# Side-chain substitutions in a minibinder against a multiubiquitin domain

The target was a multiubiquitin domain-containing protein from Pseudomonadota, possibly represented here by only part of its full chain. The binder was a helical miniprotein of 66 residues.

Target sequence: MMSEHAKHQTRIHIDQKAYESPNPTTGADFYDLAHLHGNHVLYREVSGDHEDELVRIDAAEIHLKEDEHFYTGKPPEWYHVVTINTDDFVVDHESMTFAEIVNLAFPQPPTGLDPKFTISFEHAESKPHHGDLPENGAITIKKNGTIIDVAHSNRS

Starting binder sequence: SEEEVDELLDFLFRIIQRLIDQGASDETIMATVRQEIADAGGFSEEDQQRIIRISEQFLAFLRRSQ

Here is the predicted structure of the unmutated complex.
Amino acid sequence: MMSEHAKHQTRIHIDQKAYESPNPTTGADFYDLAHLHGNHVLYREVSGDHEDELVRIDAAEIHLKEDEHFYTGKPPEWYHVVTINTDDFVVDHESMTFAEIVNLAFPQPPTGLDPKFTISFEHAESKPHHGDLPENGAITIKKNGTIIDVAHSNRS
Amino acid sequence: SEEEVDELLDFLFRIIQRLIDQGASDETIMATVRQEIADAGGFSEEDQQRIIRISEQFLAFLRRSQ
């Protein structure tokens, strides 16, 4: 059974080729419409001096205007700087797990049997913005300024 | 300020990427980074050293990304 939303189509252009899309649509559906594979992404052309908008594949809802223009291209280059135990690290992702943070802080395992790590953080992008990170948890770091403290002890 | 450091880091990241695309050596790139930090001015010696260290990581990061 088709929903009443199946009749609401909007004409848009991707790489100068016209498509009809549901409106609103999702990121996943829009990427499928474009037949986009590999590591390329979609950008929405924005008029004026503004940077074109990256269309996220995980977007829950994308609203379209008639005859909007999109194009495919490489993902934008970006970085995150995180401070771990007073050292700065550049990473290519924003979600950092407990295990990843421990490996950055202590690339060689501490001496002793069965070390236990504790992690506290400040100025995270995720909520809570500060606190303790459980072993099965992750935080989202800012582009720069997230501070992480990692300590250890031996349980032997 | 933290905003001024963030703005300079963004600027340096883009310059490093451009210089890599132009085939510059790591030595030339880091010399350019040091010159840009000096030209910007107004940073403590501690902040300048931090920006240099982060820029070295930018360079390594961008070379891994090819």

The site initially comprised the target's loop segment E77 to Y79, the strand residues V81 and D88 to V90, and the loop residues D92, K143 and N144. The binder met it with helix 1 (D6, D10, F13, Q17) and helix 3 (R50, I54, Q57, F58, F61). All structures and binding outcomes described here came from computation, not experiment. Each design was compared with the baseline, the best design up to that point, and substitutions always refer to the binder.

## The ends of the contact helices

The first design, D6->N/D21->A, was predicted to bind better than the starting sequence. N6 kept the hydrogen bond that D6 had made to the target's N144 and also packed against that residue. A21 rested on the target's D58, whereas D21 had lacked a stable partner. The pose shifted, and binder F13 left target E77. Removing a negative charge near D58 may have helped, although neither substitution was tested alone. Both entered the baseline.

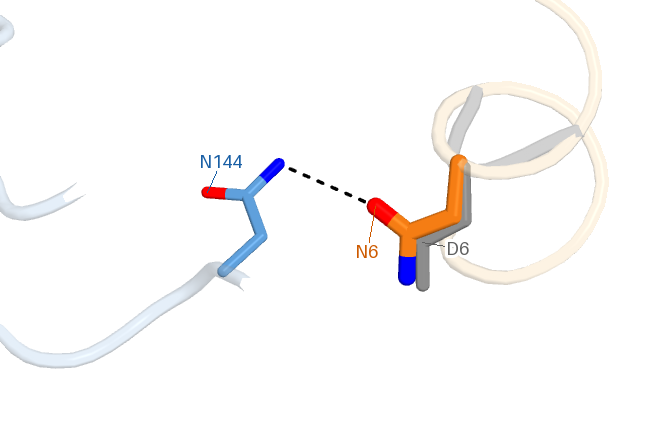
D6->N beside target N144, with the old binder overlaid on the new pose; in close-ups the old side chain is gray, the new one orange and target residues blue. The close-ups each come from a single predicted structure, whose polar contacts are dashed; the text follows the consensus of the predictions, so the two can differ.

N6->S/R53->H was predicted to impair binding. S6 lost the hold of N6 on the target's N144, perhaps because serine is too short to reach it. H53 made no lasting contact where R53 had grazed the target's D88, and binder R50 ceased to pack on D88. Either substitution could have been responsible.

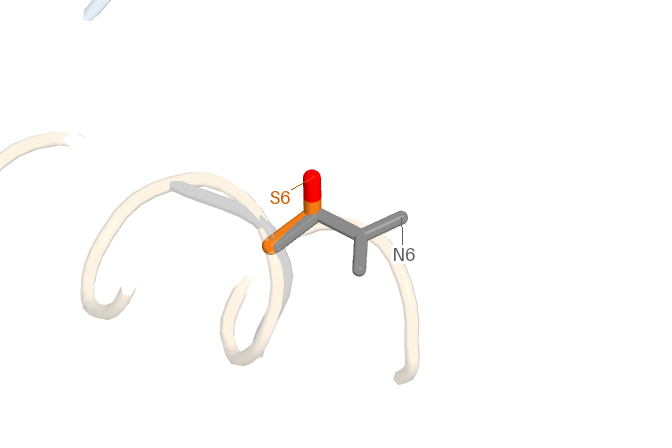
N6->S, with no target residue near enough to be drawn.

With R50->E/F61->L, the design was predicted to bind worse. R50 had packed and formed a salt bridge with the target's D88 while hydrogen bonding to N144, and F61 had lain against D92. Neither replacement held a contact, and the binder adopted a different pose. Repulsion between E50 and D88 was a plausible contributor.

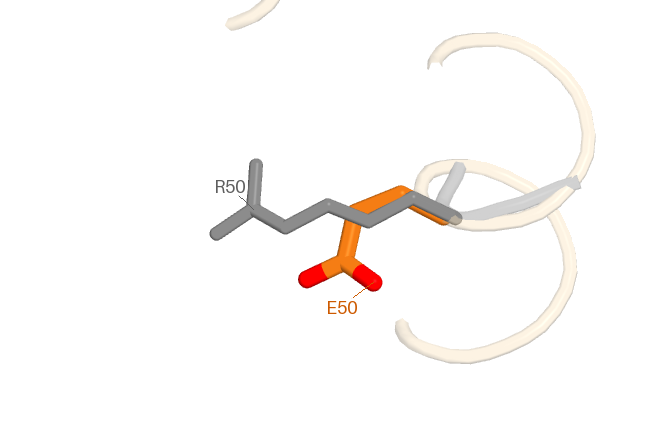
R50->E, with no target residue within drawing distance.

## The inner faces of helices 1 and 3

Q17->Y/A21->N was predicted to impair binding severely. In the baseline, Q17 lay against the target's I57 and A21 against D58, but the variant could not be placed reliably. The bulkier side chains may have been hard to accommodate together.

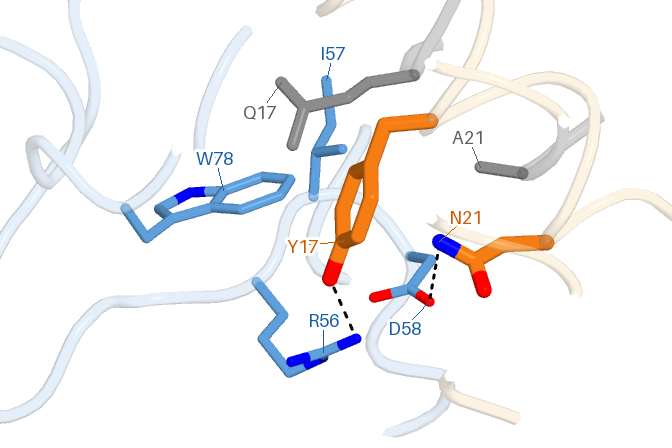
Q17->Y/A21->N with target R56, I57, D58 and W78.

The design carrying Q57->I/F58->M was predicted to bind far worse, and its position on the target was uncertain. Binder Q57 had hydrogen bonded to the backbone of the target's D88 and V90 and packed on F89 and V90, while F58 covered Y79 and V90. Isoleucine has no polar side-chain group to pair with a strand backbone, and methionine lacks a flat ring, so both substitutions could have contributed.

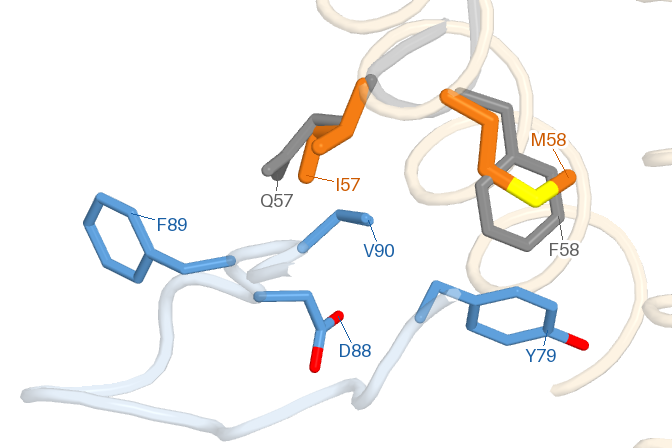
Q57->I/F58->M overlaid on the baseline pose, with target Y79, D88, F89 and V90.

D10->H on its own was predicted to impair binding greatly. D10 had made hydrogen bonds to the target's Y79, including one involving backbone, and a salt bridge to K143. No dependable pose emerged with histidine, whose largely neutral ring was probably a poor replacement for a carboxylate in this polar network.

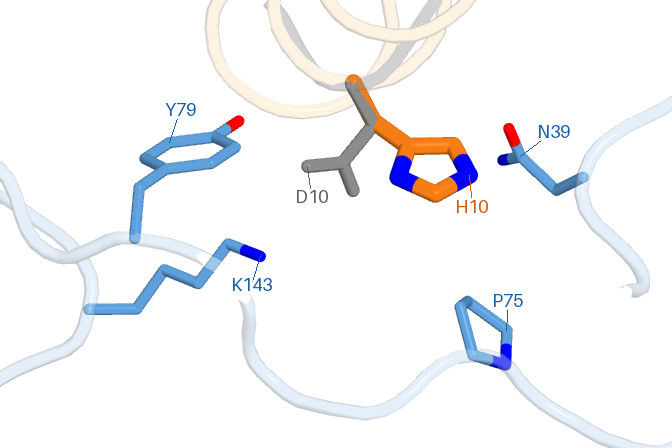
D10->H overlaid on the baseline pose, with target N39, P75, Y79 and K143.

For R53->K, the prediction was much worse binding. R53 had only brushed the target's D88, K53 found no steady partner, and the pose changed. These contacts did not explain so large an effect from a substitution that preserved the charge.

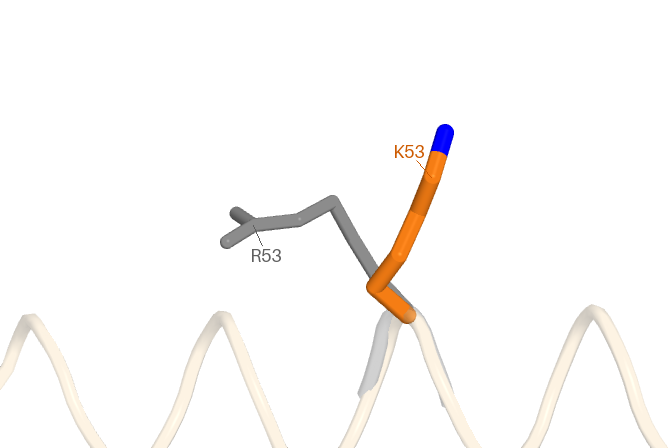
R53->K, with no target residue close enough to appear.

## The surface around target W78 and I57

Q17->M/F61->M was predicted to bind far better. M17 retained the contact of Q17 with the target's I57 and extended to W78, while M61 added V90 to the contact of F61 with D92. Elsewhere, binder R14 began to pack on target N39, and R18 formed hydrogen bonds to the backbone of H37 and G38. Flexible, nonpolar side chains appeared to suit these hydrophobic surfaces, though their separate contributions were unresolved. Both methionines were carried forward.

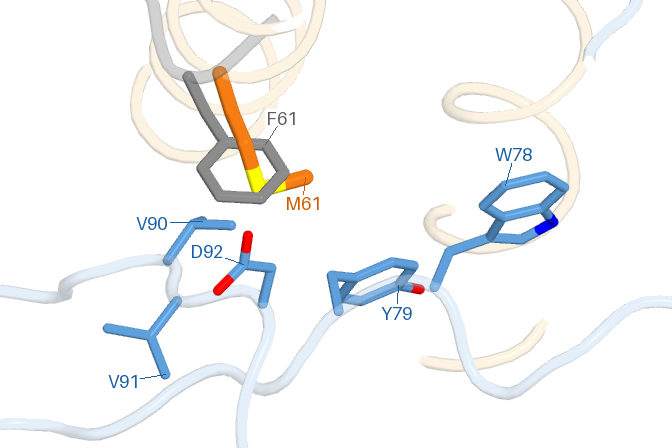
F61->M with target W78, Y79, V90, V91 and D92.

I20->R was predicted to impair binding. I20 had been in marginal contact with the target's D58, and R20 formed no salt bridge or other stable contact in its place. Binder D10, F11 and R14 gained packing on target Y79, G38 and Y31, respectively, but F13 left W78, R14 no longer packed on N39, and R18 lost its bond to the H37 backbone. The cost therefore seemed indirect, arising from a rearrangement along helix 1.

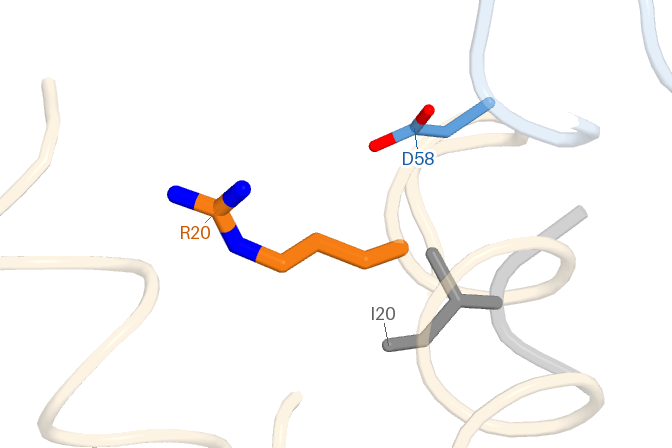
I20->R beside target D58.

R14->L was predicted to improve binding. R14 had hydrogen bonded to and packed on the target's N39, whereas L14 packed against N39, V41 and W78. Binder R18 exchanged its backbone bonds to target H37 and G38 for packing on A28, D10 reached P75, F11 reached G38, and A21 lost a contact with I57. Covering the nonpolar V41 and W78 apparently outweighed the lost hydrogen bonds, and L14 joined the baseline.

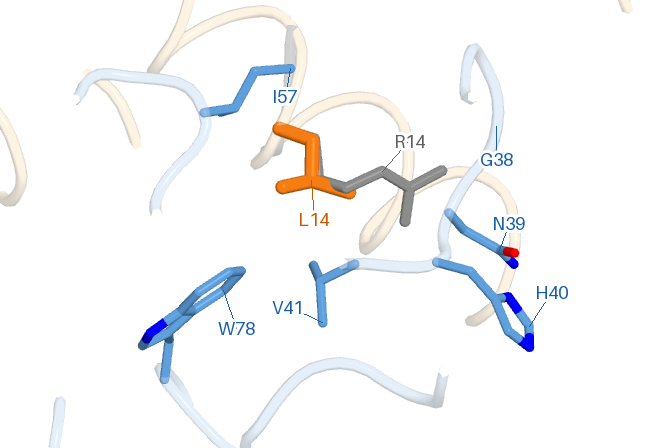
R14->L with target G38, N39, H40, V41, I57 and W78.

## Contacts near target Y79 and the D88 strand

L9->F/R50->L was predicted to bind much worse and yielded no trustworthy pose. L9 had lightly touched the target's Y79 and N144, and R50 had linked D88 with N144. Leucine could supply neither the salt bridge nor the hydrogen bond, consistent with the earlier loss in the design containing E50, although the added bulk of F9 may also have mattered.

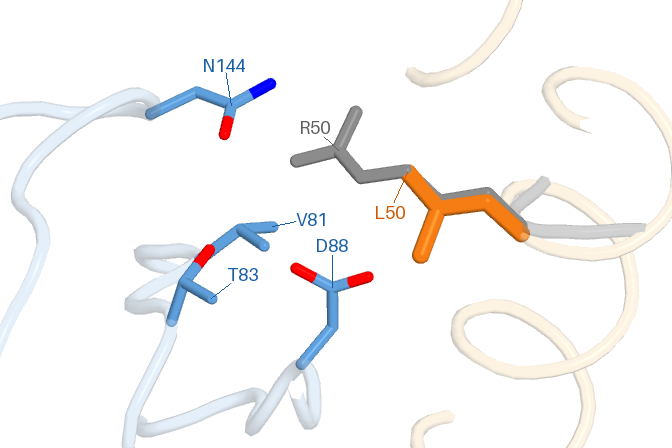
L9->F/R50->L overlaid on the baseline pose, with target V81, T83, D88 and N144.

D10->I/F11->L was predicted to impair binding sharply. I10 still packed on the target's P75 but lost the polar bonds to Y79 and K143. L11 only skimmed N39, whereas F11 had covered H37 and G38. Binder R18 moved from target A28 to the L36 backbone and M61 gained V91, while Q57 lost its backbone bonds to D88 and V90. The disturbance thus extended to both helices.

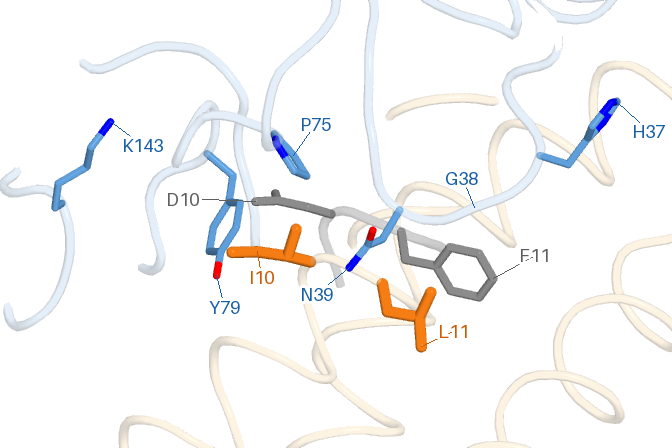
D10->I/F11->L with target H37, G38, N39, P75, Y79 and K143.

A21->S left predicted binding essentially unchanged. Serine packed on the target's D58 as alanine had, suggesting that either small residue fitted there. The baseline kept A21.

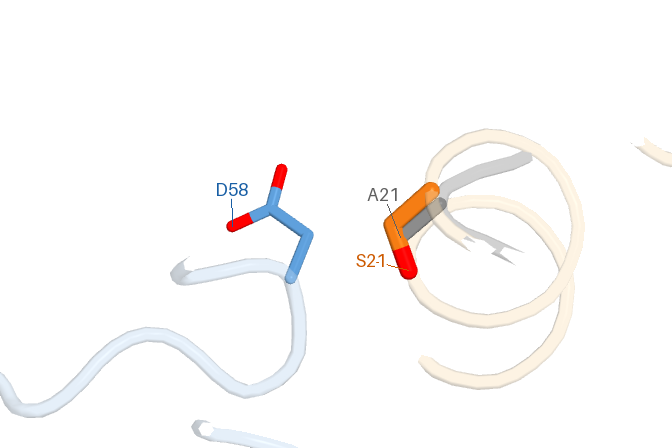
A21->S beside target D58.

The D10->E design was predicted to bind about as well as the baseline and was not adopted. E10 kept the backbone hydrogen bond with the target's Y79 and gained a hydrogen bond to N39, but gave up the other Y79 bond, the P75 packing and the K143 salt bridge. Binder N6 now packed on target N144 instead of hydrogen bonding to it. Together with the histidine and isoleucine designs, this suggested that a carboxylate mattered more than that particular salt bridge.

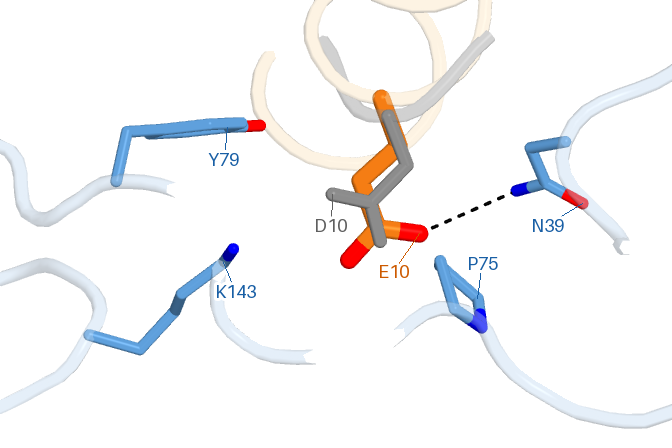
D10->E with target N39, P75, Y79 and K143.

F11->L alone made no appreciable difference to predicted binding, and F11 was retained. Leucine stayed against the target's G38 while losing H37. This tolerance pointed to D10->I as the likely main cause of the loss when the two substitutions were combined.

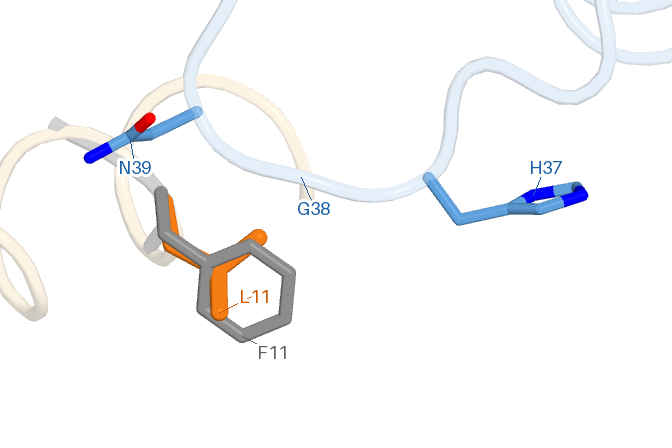
F11->L with target H37, G38 and N39.

Q57->E was predicted to bind far worse, with no reliable placement of the binder. The amide of Q57 can both donate and accept hydrogen bonds, which suits the backbone of the target's D88 and V90. Glutamate has nearly the same shape but cannot donate, and would bring a negative charge near D88. A need for the amide would account for both this design and the one containing isoleucine here.

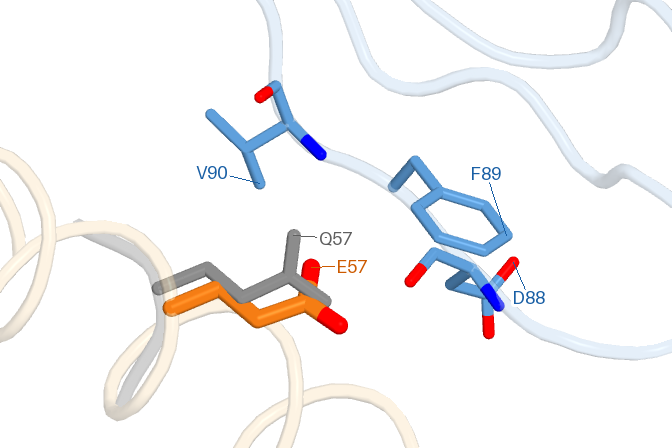
Q57->E overlaid on the baseline pose, with target D88, F89 and V90.

## The region facing target D32 and D58

M17->R/R18->I was predicted to impair binding heavily, leaving the pose undetermined. M17 had packed on the target's I57, D58 and W78, and R18 had packed on A28 and I57 while forming a salt bridge to D32. The pair plausibly put a charge against a largely nonpolar patch while removing one that had an acidic partner.

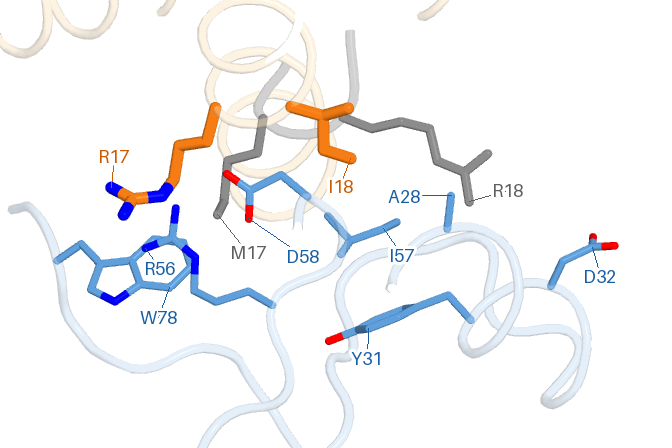
M17->R/R18->I with target A28, Y31, D32, R56, I57, D58 and W78.

With R18->W/A21->R, the design was predicted to bind much worse. W18 kept the contact with the target's A28 but lost I57 and the D32 salt bridge. R21 still packed on D58 and added a hydrogen bond to its backbone and a contact with A60. These gains evidently did not compensate, and either the lost ion pair or the extra bulk could have been at fault.

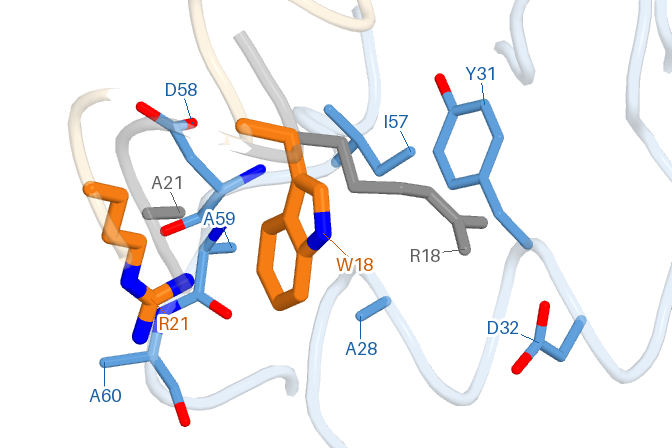
R18->W/A21->R with target A28, Y31, D32, I57, D58, A59 and A60.

A21->H/F58->W was predicted to impair binding substantially. H21, like R21, bonded to the backbone of the target's D58 and extended its packing to A60. W58 stayed on Y79 but traded V90 for W78, and binder M61 gained target V91. The larger ring may have fitted less well over V90, though the contacts did not clearly explain the size of the loss.

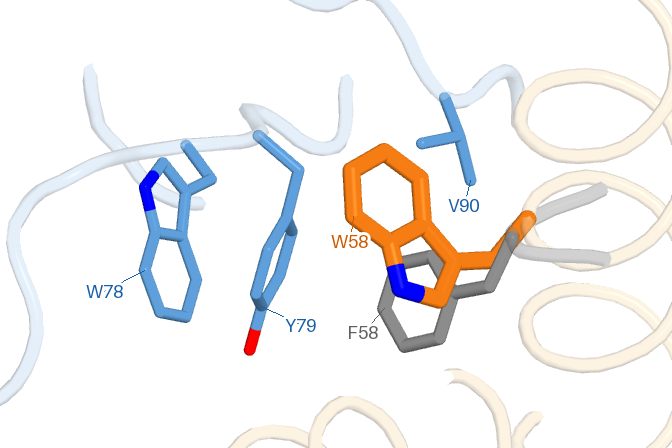
F58->W with target W78, Y79 and V90.

## The interface as a whole

The best design carried D6->N/R14->L/Q17->M/D21->A/F61->M. It was predicted to bind far better than the starting sequence, with a confidently modelled interface.

Final binder sequence: SEEEVNELLDFLFLIIMRLIAQGASDETIMATVRQEIADAGGFSEEDQQRIIRISEQFLAMLRRSQ

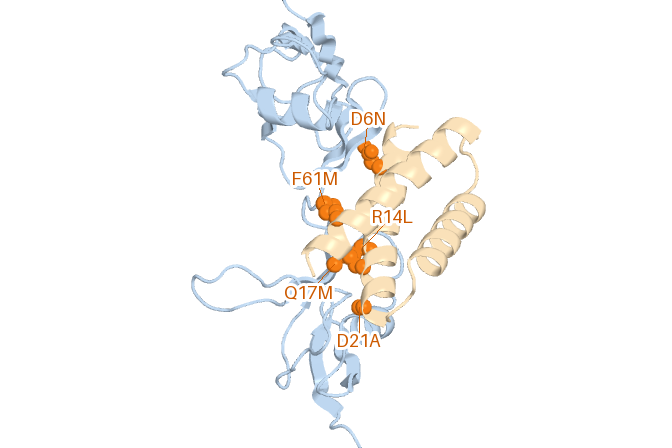
The final complex, with the target pale blue, the binder pale orange and side chains that differ from the start as orange spheres.

The predictions favored a nonpolar center held by specific polar contacts. On helix 1, binder F13, L14 and M17 together covered the target's V41, I57, W78 and Y79. On helix 3, I54, F58 and M61 gathered around target V90. Leucine at position 14 was supported by a single substitution, and the methionines only as a pair. Around this center, the clearest preferences were an acidic residue at binder position 10, near target Y79, and glutamine at 57, against the backbone of D88 and V90. Paired substitutions gave weaker support to arginines at 18 and 50, facing target D32 and D88, and to asparagine at 6, facing N144. Position 11 accepted phenylalanine or leucine, and position 21 alanine or serine.

The predictions argued against histidine or isoleucine at binder position 10, glutamate at 57, arginine at 20 and lysine in place of R53. Larger residues at 21 and replacements of F58 also appeared best avoided, although they were tested only alongside other substitutions.